# Substitutions in an antibody Fv modelled against a ubiquitin-like domain-containing protein

Target, a ubiquitin-like domain-containing protein from Clupeocephala: GGATSFCPINGHTIHLDNDLKTVSAYGLSSGTSVSLLILSRPVPFQVFIKNEKGQTETYDVTEDETVDSLQRKIFNKQRTPGDQQRLIYSGRQLESKKKLKDYDITSGSTIYMTLCLRGG

Starting Fv: VH: QVQLVQSGAEVKKPGSSVKVSCKASGGTLSNAYYHWVRQAPGQGLEWMGEINANFGTTDYNQRFKGRVTITADESTSTAYMELSSLRSEDTAVYYCARERYIGPSPIIAIWGQGTLVTVSS VL: DIVMTQTPLSLSVTPGQPASISCRSSQSLDDGGGYYNLHWYLQKPGQSPQLLIYEVSNRASGVPDRFSGSGSGTDFTLKISRVEAEDVGVYYCMQDSSDSTTFGQGTKLEIK

The two are predicted to dock like this:
């Protein structure tokens, strides 16, 4: 289905939101508590965004997340408009419609942000 | 404001090619995606493909891959769409469109006037 | 490709009455960060399309507040609280994901 979410069962989380293949056994077992947790969504990890002032902020992302989704998170924290965000990782400028995994961005990666003139 | 001005209408024979231009004026050119969208008579909008004008990277609707080529010339602020092996079904108005950032988001917001391409024998 | 399905394909509305247009995607439009790149366009007769609503619910500059958008996941709705004569045209939803860009079929709005 097209919906995913996470529901705790015996300390486990079932996520039944968005693009998640979900199997839930919550509350339907008679006397035997068997919980099936299926995670179809990549596990979030942290990256660092270092700006031109040397300030570093931490962002939770997933590898399937797009660059423009990360840019939105940066805007939400720092109010830097997307057209002013130049993101650079391993010497490459990131393209807004590519996924983070396309650049091999992983947990603990530092992405540098420089400002550019507004592009219209 | 950025304006998109497209080349004029064309009449083409089946089997030939057409190249439509889209010149951007009145703004900055960085970090711009250009899109091509067509509309056959009486029909809806059909996305054909896009190009990032800064990087030259393209993405095409698979229905047109192999027949469509999208290019851009940053020095003249002009995007191009070439459609080859034309058929009568390719008769349509061809639009270029450009993204504009609204806050954090690049949104298709600026449209050219459209170019009628008529394919007939 | 993500298929965008609009309903109805045609509306005939008395001026002053509300209108509602549904757009359904074949898969969730979440962009991986909890945001939806779902937009609405209006093509007035003889004109190029124009942006009406972006990212589900945000009105583009100059769009009257009688237009509103809502939805999440795979189901999205455009509403016009009181239709006016200037609202005639064809309304398109469009999704713009990293993997594809697709339009709905369009909904023609007429005044009866």
């Amino acid at each position: 289905g097209g919906a995913t979410s996470f529901c705790p069962i015996n300390g486990h989380t079932i996520h039944l939101d968005n693009d998640l293949k979900t199997v839930s056994a919550y509350g339907l077992s008679s006397g035997t508590s068997v919980s099936l947790l299926i995670l179809s969504r990549p596990v979030p990890f942290q990256v660092f965004i270092k700006n031109e002032k040397g300030q570093t902020e931490t962002y939770d992302v997933t590898e399937d997340e797009t660059v423009d989704s990360l840019q939105r998170k940066i805007f939400n924290k720092q109010r830097t408009p997307g057209d002013q965000q130049r993101l650079i990782y391993s010497g490459r400028q990131l393209e807004s419609k590519k996924k983070l995994k396309d650049y091999d961005i992983t947990s603990g990666s530092t992405i540098y942000m420089t400002l550019c003139l507004r592009g219209g | 404001q950025v304006q998109l001005v497209q080349s004029g209408a064309e009449v083409k024979k089946p089997g030939s090619s057409v190249k439509v231009s889209c010149k951007a004026s009145g703004g900055t050119l960085s970090n711009a995606y250009y899109h091509w969208v067509r509309q056959a008579p009486g029909q809806g909008l059909e996305w054909m493909g896009e190009i990032n004008a800064n990087f030259g990277t393209t993405d095409y609707n698979q229905r047109f891959k192999g027949r469509v080529t999208i290019t851009a010339d940053e020095s003249t602020s002009t995007a191009y769409m070439e459609l080859s092996s034309l058929r009568s079904e390719d008769t349509a108005v061809y639009y270029c469109a450009r993204e504009r950032y609204i806050g954090p988001s690049p949104i298709i917001a600026i449209w050219g006037q459209g170019t009628l391409v008529t394919v007939s024998s | 490709d993500i298929v965008m399905t609009q309903t109805p394909l045609s509306l005939s509305v008395t001026p002053g009455q509300p209108a509602s247009i549904s757009c359904r995607s074949s898969q969730s439009l979440d962009d991986g960060g909890g945001y939806y790149n779902l937009h609405w366009y209006l093509q007035k007769p003889g004109q190029s399309p124009q942006l009406l609503i972006y990212e589900v619910s945000n009105r583009a500059s100059g769009v009257p507040d009688r237009f509103s958008g809502s939805g999440s996941g795979t189901d999205f709705t455009l509403k016009i609280s009181r239709v006016e004569a200037e609202d005639v045209g064809v309304y398109y939803c469009m999704q713009d994901s990293s993997d594809s860009t697709t339009f709905g079929q369009g909904t023609k709005l007429e005044i009866k």

Numbering is sequential along each chain. Binder residues carry a VH or VL prefix, and all others belong to the target. All structures and outcomes here are computed predictions, untested by experiment.

The site combines helical residues, including D68, Q71, R72, F75, G82 and D83, with a loop running from Q93 to K99. At the start, K97 forms salt bridges with VH E50, VH E99 and VL D96 and rests against VH Y33. R72 pairs with VL E55 and lies against VL Y35, while VH F55 and VH T57 meet E95.

## CDR-H3 and the charged residues of the site

Round 1, VH S105->G / VL D96->P, is disfavored by the calculation, and the starting design remains the running best. The serine hydrogen-bonds to R72 and the aspartate pairs with K97. Glycine and proline can supply neither interaction, and both alter backbone flexibility. The variant cannot be placed reliably on the target, so its contacts are unknown.

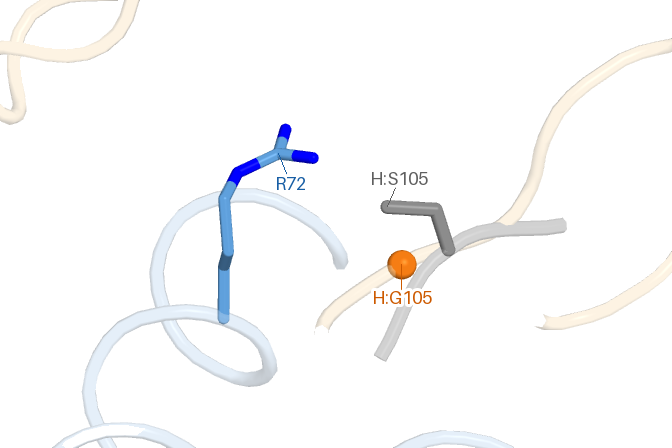
VH S105->G beside R72, with the old side chain in gray, the new in orange and target residues in blue. In every panel, a dashed line is a polar contact in that particular model; the text counts only contacts that most of the models share.

Round 2 makes VH Y101->F / VH G103->R, a predicted loss that is not kept. Beforehand, the tyrosine lies against G82 and D83, and the glycine backbone hydrogen-bonds to that of G82. No dependable binding mode emerges afterward. Either the missing hydroxyl or a bulky cation in place of glycine could be responsible.

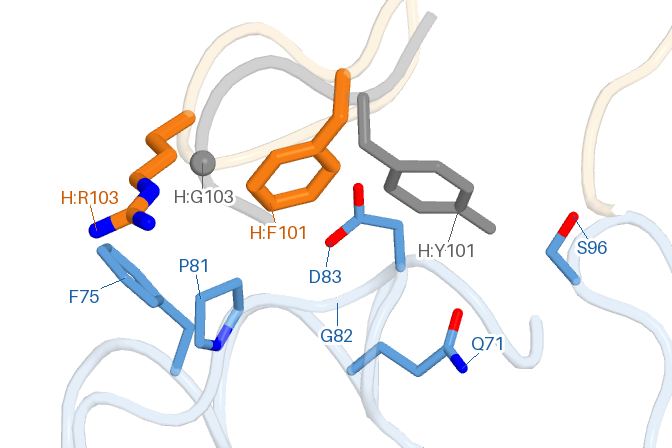
VH Y101->F / VH G103->R with target residues including F75, G82 and D83.

In round 3, VH P106->R is favored and becomes the running best. Proline only grazes D68 and S96, whereas arginine forms a salt bridge with D68 and lies along K97. These additions apparently outweigh both the closeness of the positive charge on K97 and the loss of the backbone hydrogen bond between VH G103 and G82.

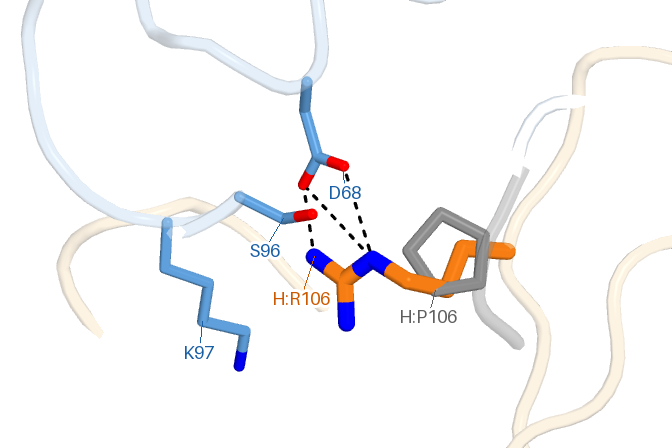
VH P106->R with D68, S96 and K97.

## The rim and the helical face

Round 4, VH N54->V / VL G32->S, leaves the prediction essentially unchanged and is not carried forward. The asparagine brushes Q93, and valine has no persistent contact. Neither glycine nor serine at VL 32 engages the target, so little is exchanged at the interface.

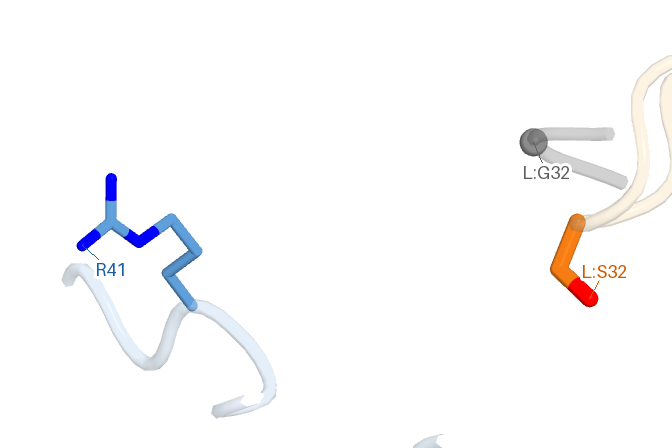
VL G32->S with target R41.

In round 5, VH Y101->W / VL S28->D brings a predicted gain, and both substitutions are retained. Tryptophan keeps the tyrosine's packing against G82 and D83 and extends it to D68 and Q71. VL 28 has no lasting target contact in either form. Broader coverage by the larger ring is the likelier explanation, although neither substitution is tested alone.

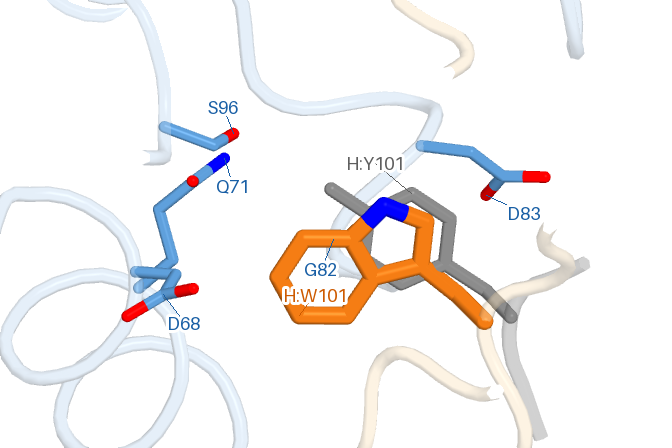
VH Y101->W among D68, Q71, G82, D83 and S96.

Round 6 introduces VH G103->A / VH P104->I, which the calculation disfavors, and the pair is dropped. Alanine lacks the glycine's marginal contact with F75, while isoleucine sits against R72 and F75 as proline does. Such similar contacts explain little. Glycine's flexibility and proline's rigid ring may together support a loop shape that the replacements adopt less readily.

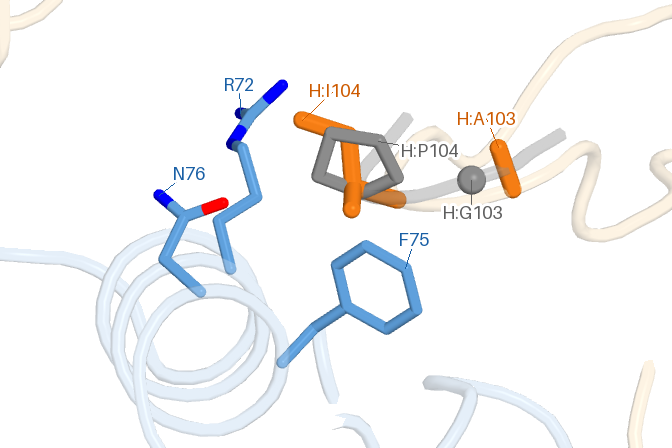
VH G103->A / VH P104->I near R72, F75 and N76.

For round 7, VH R106->D / VL N37->L, the result is a large predicted loss, and the running best stands. Reversing the charge at VH 106 removes the salt bridge to D68 and puts a carboxylate near the acidic D83. VH W101 also trades its packing with D68 and Q71 for F75 and P81. VL 37 only skims R72 before and after, so the charge reversal is the more plausible cause.

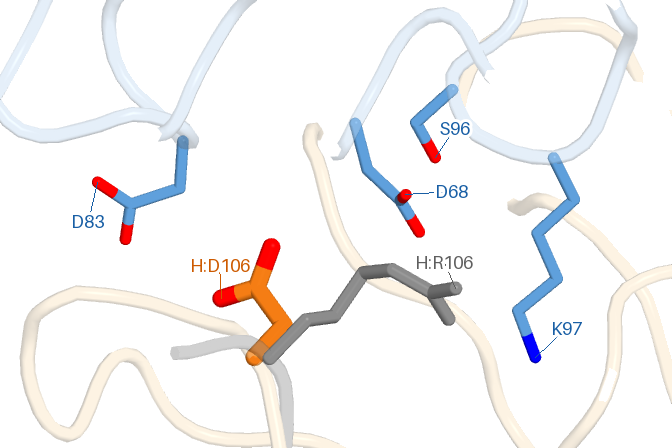
VH R106->D with D68, D83, S96 and K97.

Round 8, VH S105->D alone, is disfavored and discarded. In the running best the serine has only a glancing contact with R72, and aspartate turns this into a salt bridge. The contacts therefore do not account for the loss. One possibility is that another carboxylate costs more to desolvate than it returns, since R72 already has a partner in VL E55.

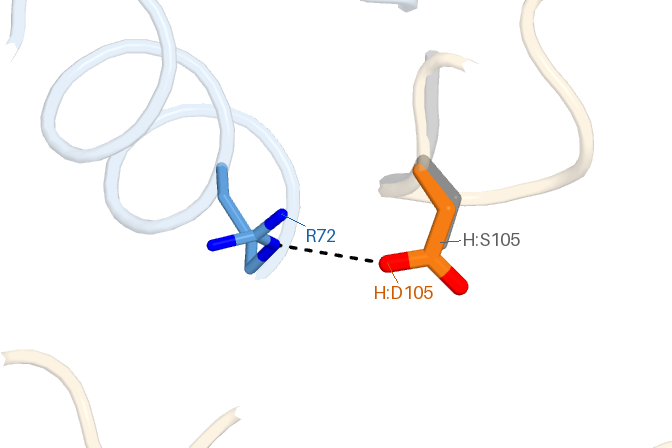
VH S105->D beside R72.

## CDR-H1, the target's tail and the K97 loop

In round 9, VH T28->S makes no appreciable difference and is not adopted. Threonine lightly touches G119 and G120 at the target's C terminus, and serine touches R118 just as lightly. The threonine methyl group seems to contribute little here.

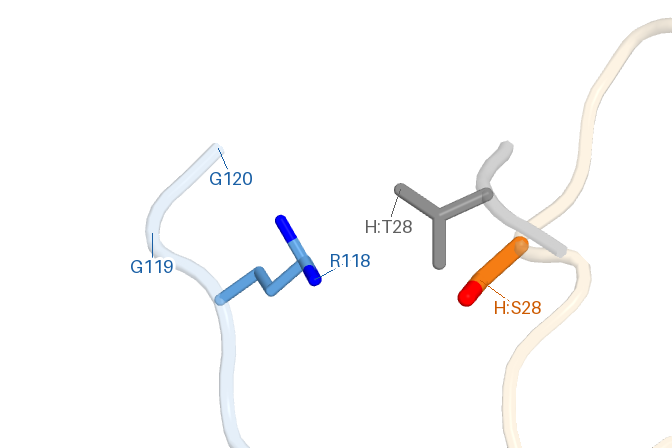
VH T28->S near R118, G119 and G120.

Round 10 combines VH Y33->Q / VH W101->Y for a predicted loss, so neither is kept. VH Y33 hydrogen-bonds to E95 and the K97 backbone while resting against K97, and glutamine maintains none of this. Tyrosine at VH 101 covers G82 and D83 but gives up D68 and Q71. Elsewhere, VH N52 leaves E95, and a new salt bridge from VL D99 to K99 evidently fails to compensate. Both substitutions shrink the aromatic surface, and either could contribute.

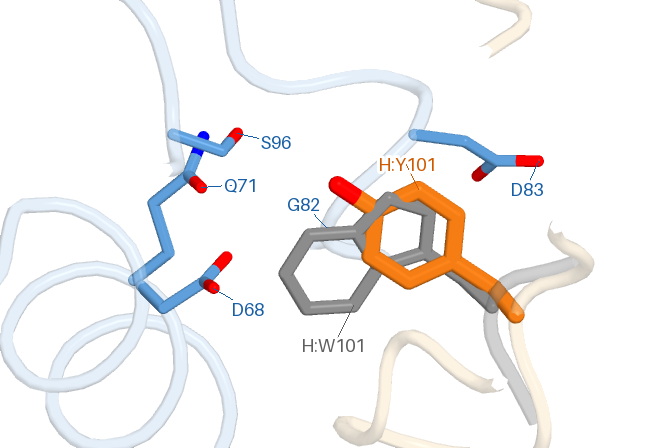
VH W101->Y with D68, Q71, G82, D83 and S96.

## The periphery of the binding surface

Round 11 tests VL G32->S alone, which is favored and joins the running best. Neither residue contacts the target consistently, but the modelled pose shifts. Serine restricts the backbone more than glycine and may act indirectly through CDR-L1, though the contacts give no explanation. The same substitution is part of the neutral pair in round 4, so its effect appears to depend on the rest of the sequence.

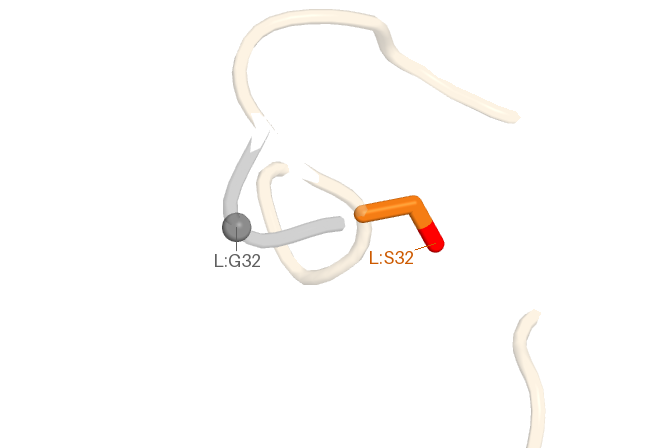
VL G32->S, with the previous binder superimposed on the new pose.

With VH N54->L / VH I108->V, round 12 yields a predicted gain, and both are carried forward. Leucine just reaches Q93, whereas the asparagine by now has no stable contact. VH 108 stays off the target, and the salt bridge from VH E99 to K97 is lost. These changes do not explain the gain, which could reflect adjusted packing within the Fv and cannot be assigned to either substitution.

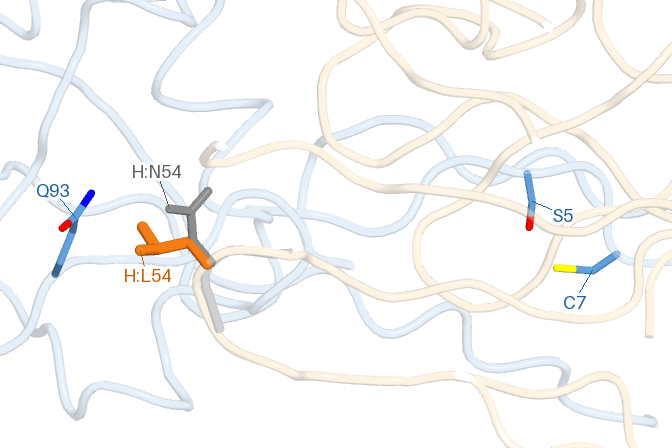
VH N54->L with target S5, C7 and Q93.

Round 13, VH T28->S / VL S97->N, comes out about level with the running best, which is retained. VH 28 has no sustained contact, and VL 97 only grazes K97 as either serine or asparagine. Conservative polar exchanges seem to be tolerated at these edges.

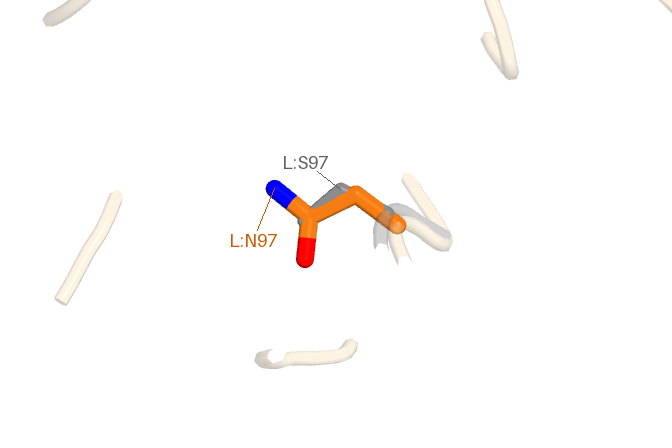
VL S97->N, with no target residue near enough to be drawn.

## CDR-H1 and CDR-L1

Round 14, VH Y33->N / VL Y35->F, is strongly disfavored and set aside. The short asparagine loses the hydrogen bonds and packing that VH Y33 makes with E95 and K97, keeping only a faint contact with the lysine. VH W101 also loses its packing against D68. Phenylalanine at VL 35 still lies against R72. Together with round 10, this suggests that VH Y33 matters, although it is never replaced alone.

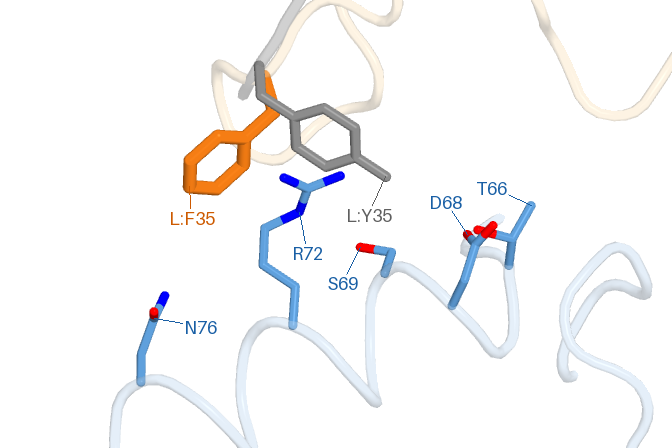
VL Y35->F with T66, D68, S69, R72 and N76.

In round 15, VL G33->D is neutral in the calculation and is not kept. Where glycine has no regular contact, aspartate hydrogen-bonds to S69 but approaches the acidic E65. The salt bridge between VH E99 and K97 also returns. Charge repulsion may cancel the benefit of the added polar contacts.

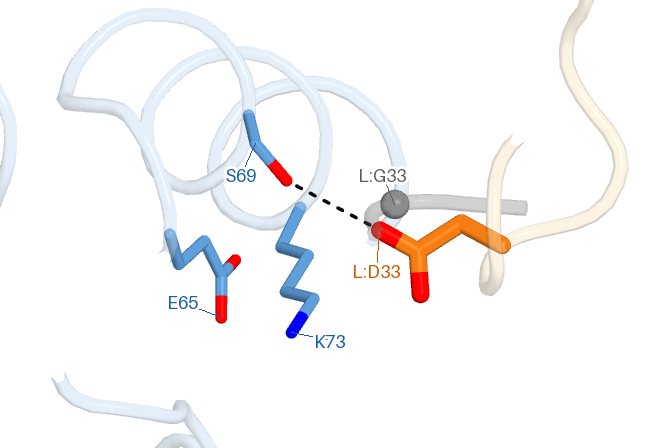
VL G33->D with E65, S69 and K73.

Round 16 applies VH T28->S to the running best, with no meaningful change, and threonine stays. Neither side chain holds a target contact, in keeping with the tolerance seen in rounds 9 and 13.

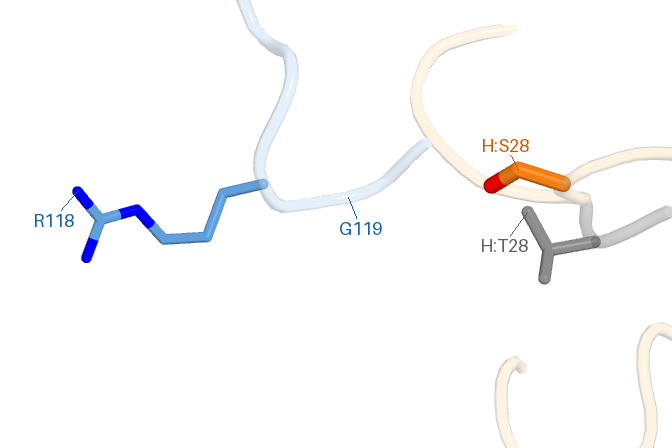
VH T28->S with R118 and G119.

## The interface as a whole

The overall best is the design from round 12: VH: QVQLVQSGAEVKKPGSSVKVSCKASGGTLSNAYYHWVRQAPGQGLEWMGEINALFGTTDYNQRFKGRVTITADESTSTAYMELSSLRSEDTAVYYCARERWIGPSRIVAIWGQGTLVTVSS VL: DIVMTQTPLSLSVTPGQPASISCRSSQDLDDSGGYYNLHWYLQKPGQSPQLLIYEVSNRASGVPDRFSGSGSGTDFTLKISRVEAEDVGVYYCMQDSSDSTTFGQGTKLEIK

It carries VH N54->L / VH Y101->W / VH P106->R / VH I108->V and VL S28->D / VL G32->S. The calculation favors it over the start by a large margin and models its interface with confidence.

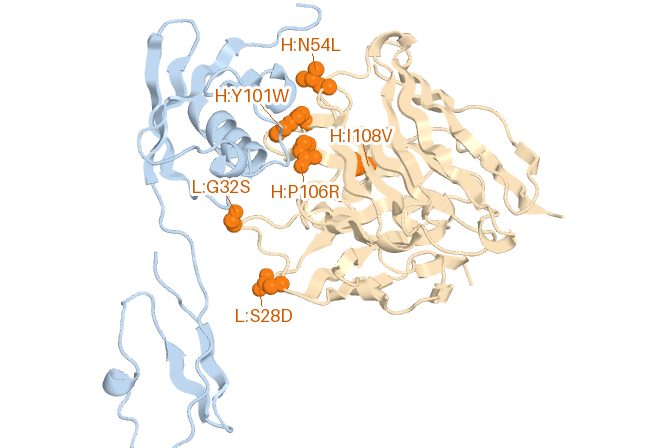
The final complex, with the target in pale blue, the binder in pale orange and side chains that differ from the start as orange spheres.

The predictions favor a binder that grips both the target loop and the helical face. On the loop, K97 takes acidic partners at VH 50 and VL 96, and a tyrosine at VH 33 provides packing and hydrogen bonds across E95 and K97. VH F55 covers Q93 to E95, with the small polar VH N52 and VH T57 alongside E95. On the helical face, the preferred residues are an arginine at VH 106 reaching D68 and, less certainly, a broad tryptophan at VH 101. VH P104 lies against R72 and F75, while the aromatic VL Y35 and acidic VL E55 complete the setting for R72.

The predictions argue against aspartate at VH 105, despite its salt bridge. From paired substitutions, they also caution against an acid at VH 106, smaller polar residues at VH 33, proline at VL 96 and replacement of VH G103 or VH P104. Peripheral substitutions are often neutral but can help without an evident contact, so they are best judged in the sequence that will carry them.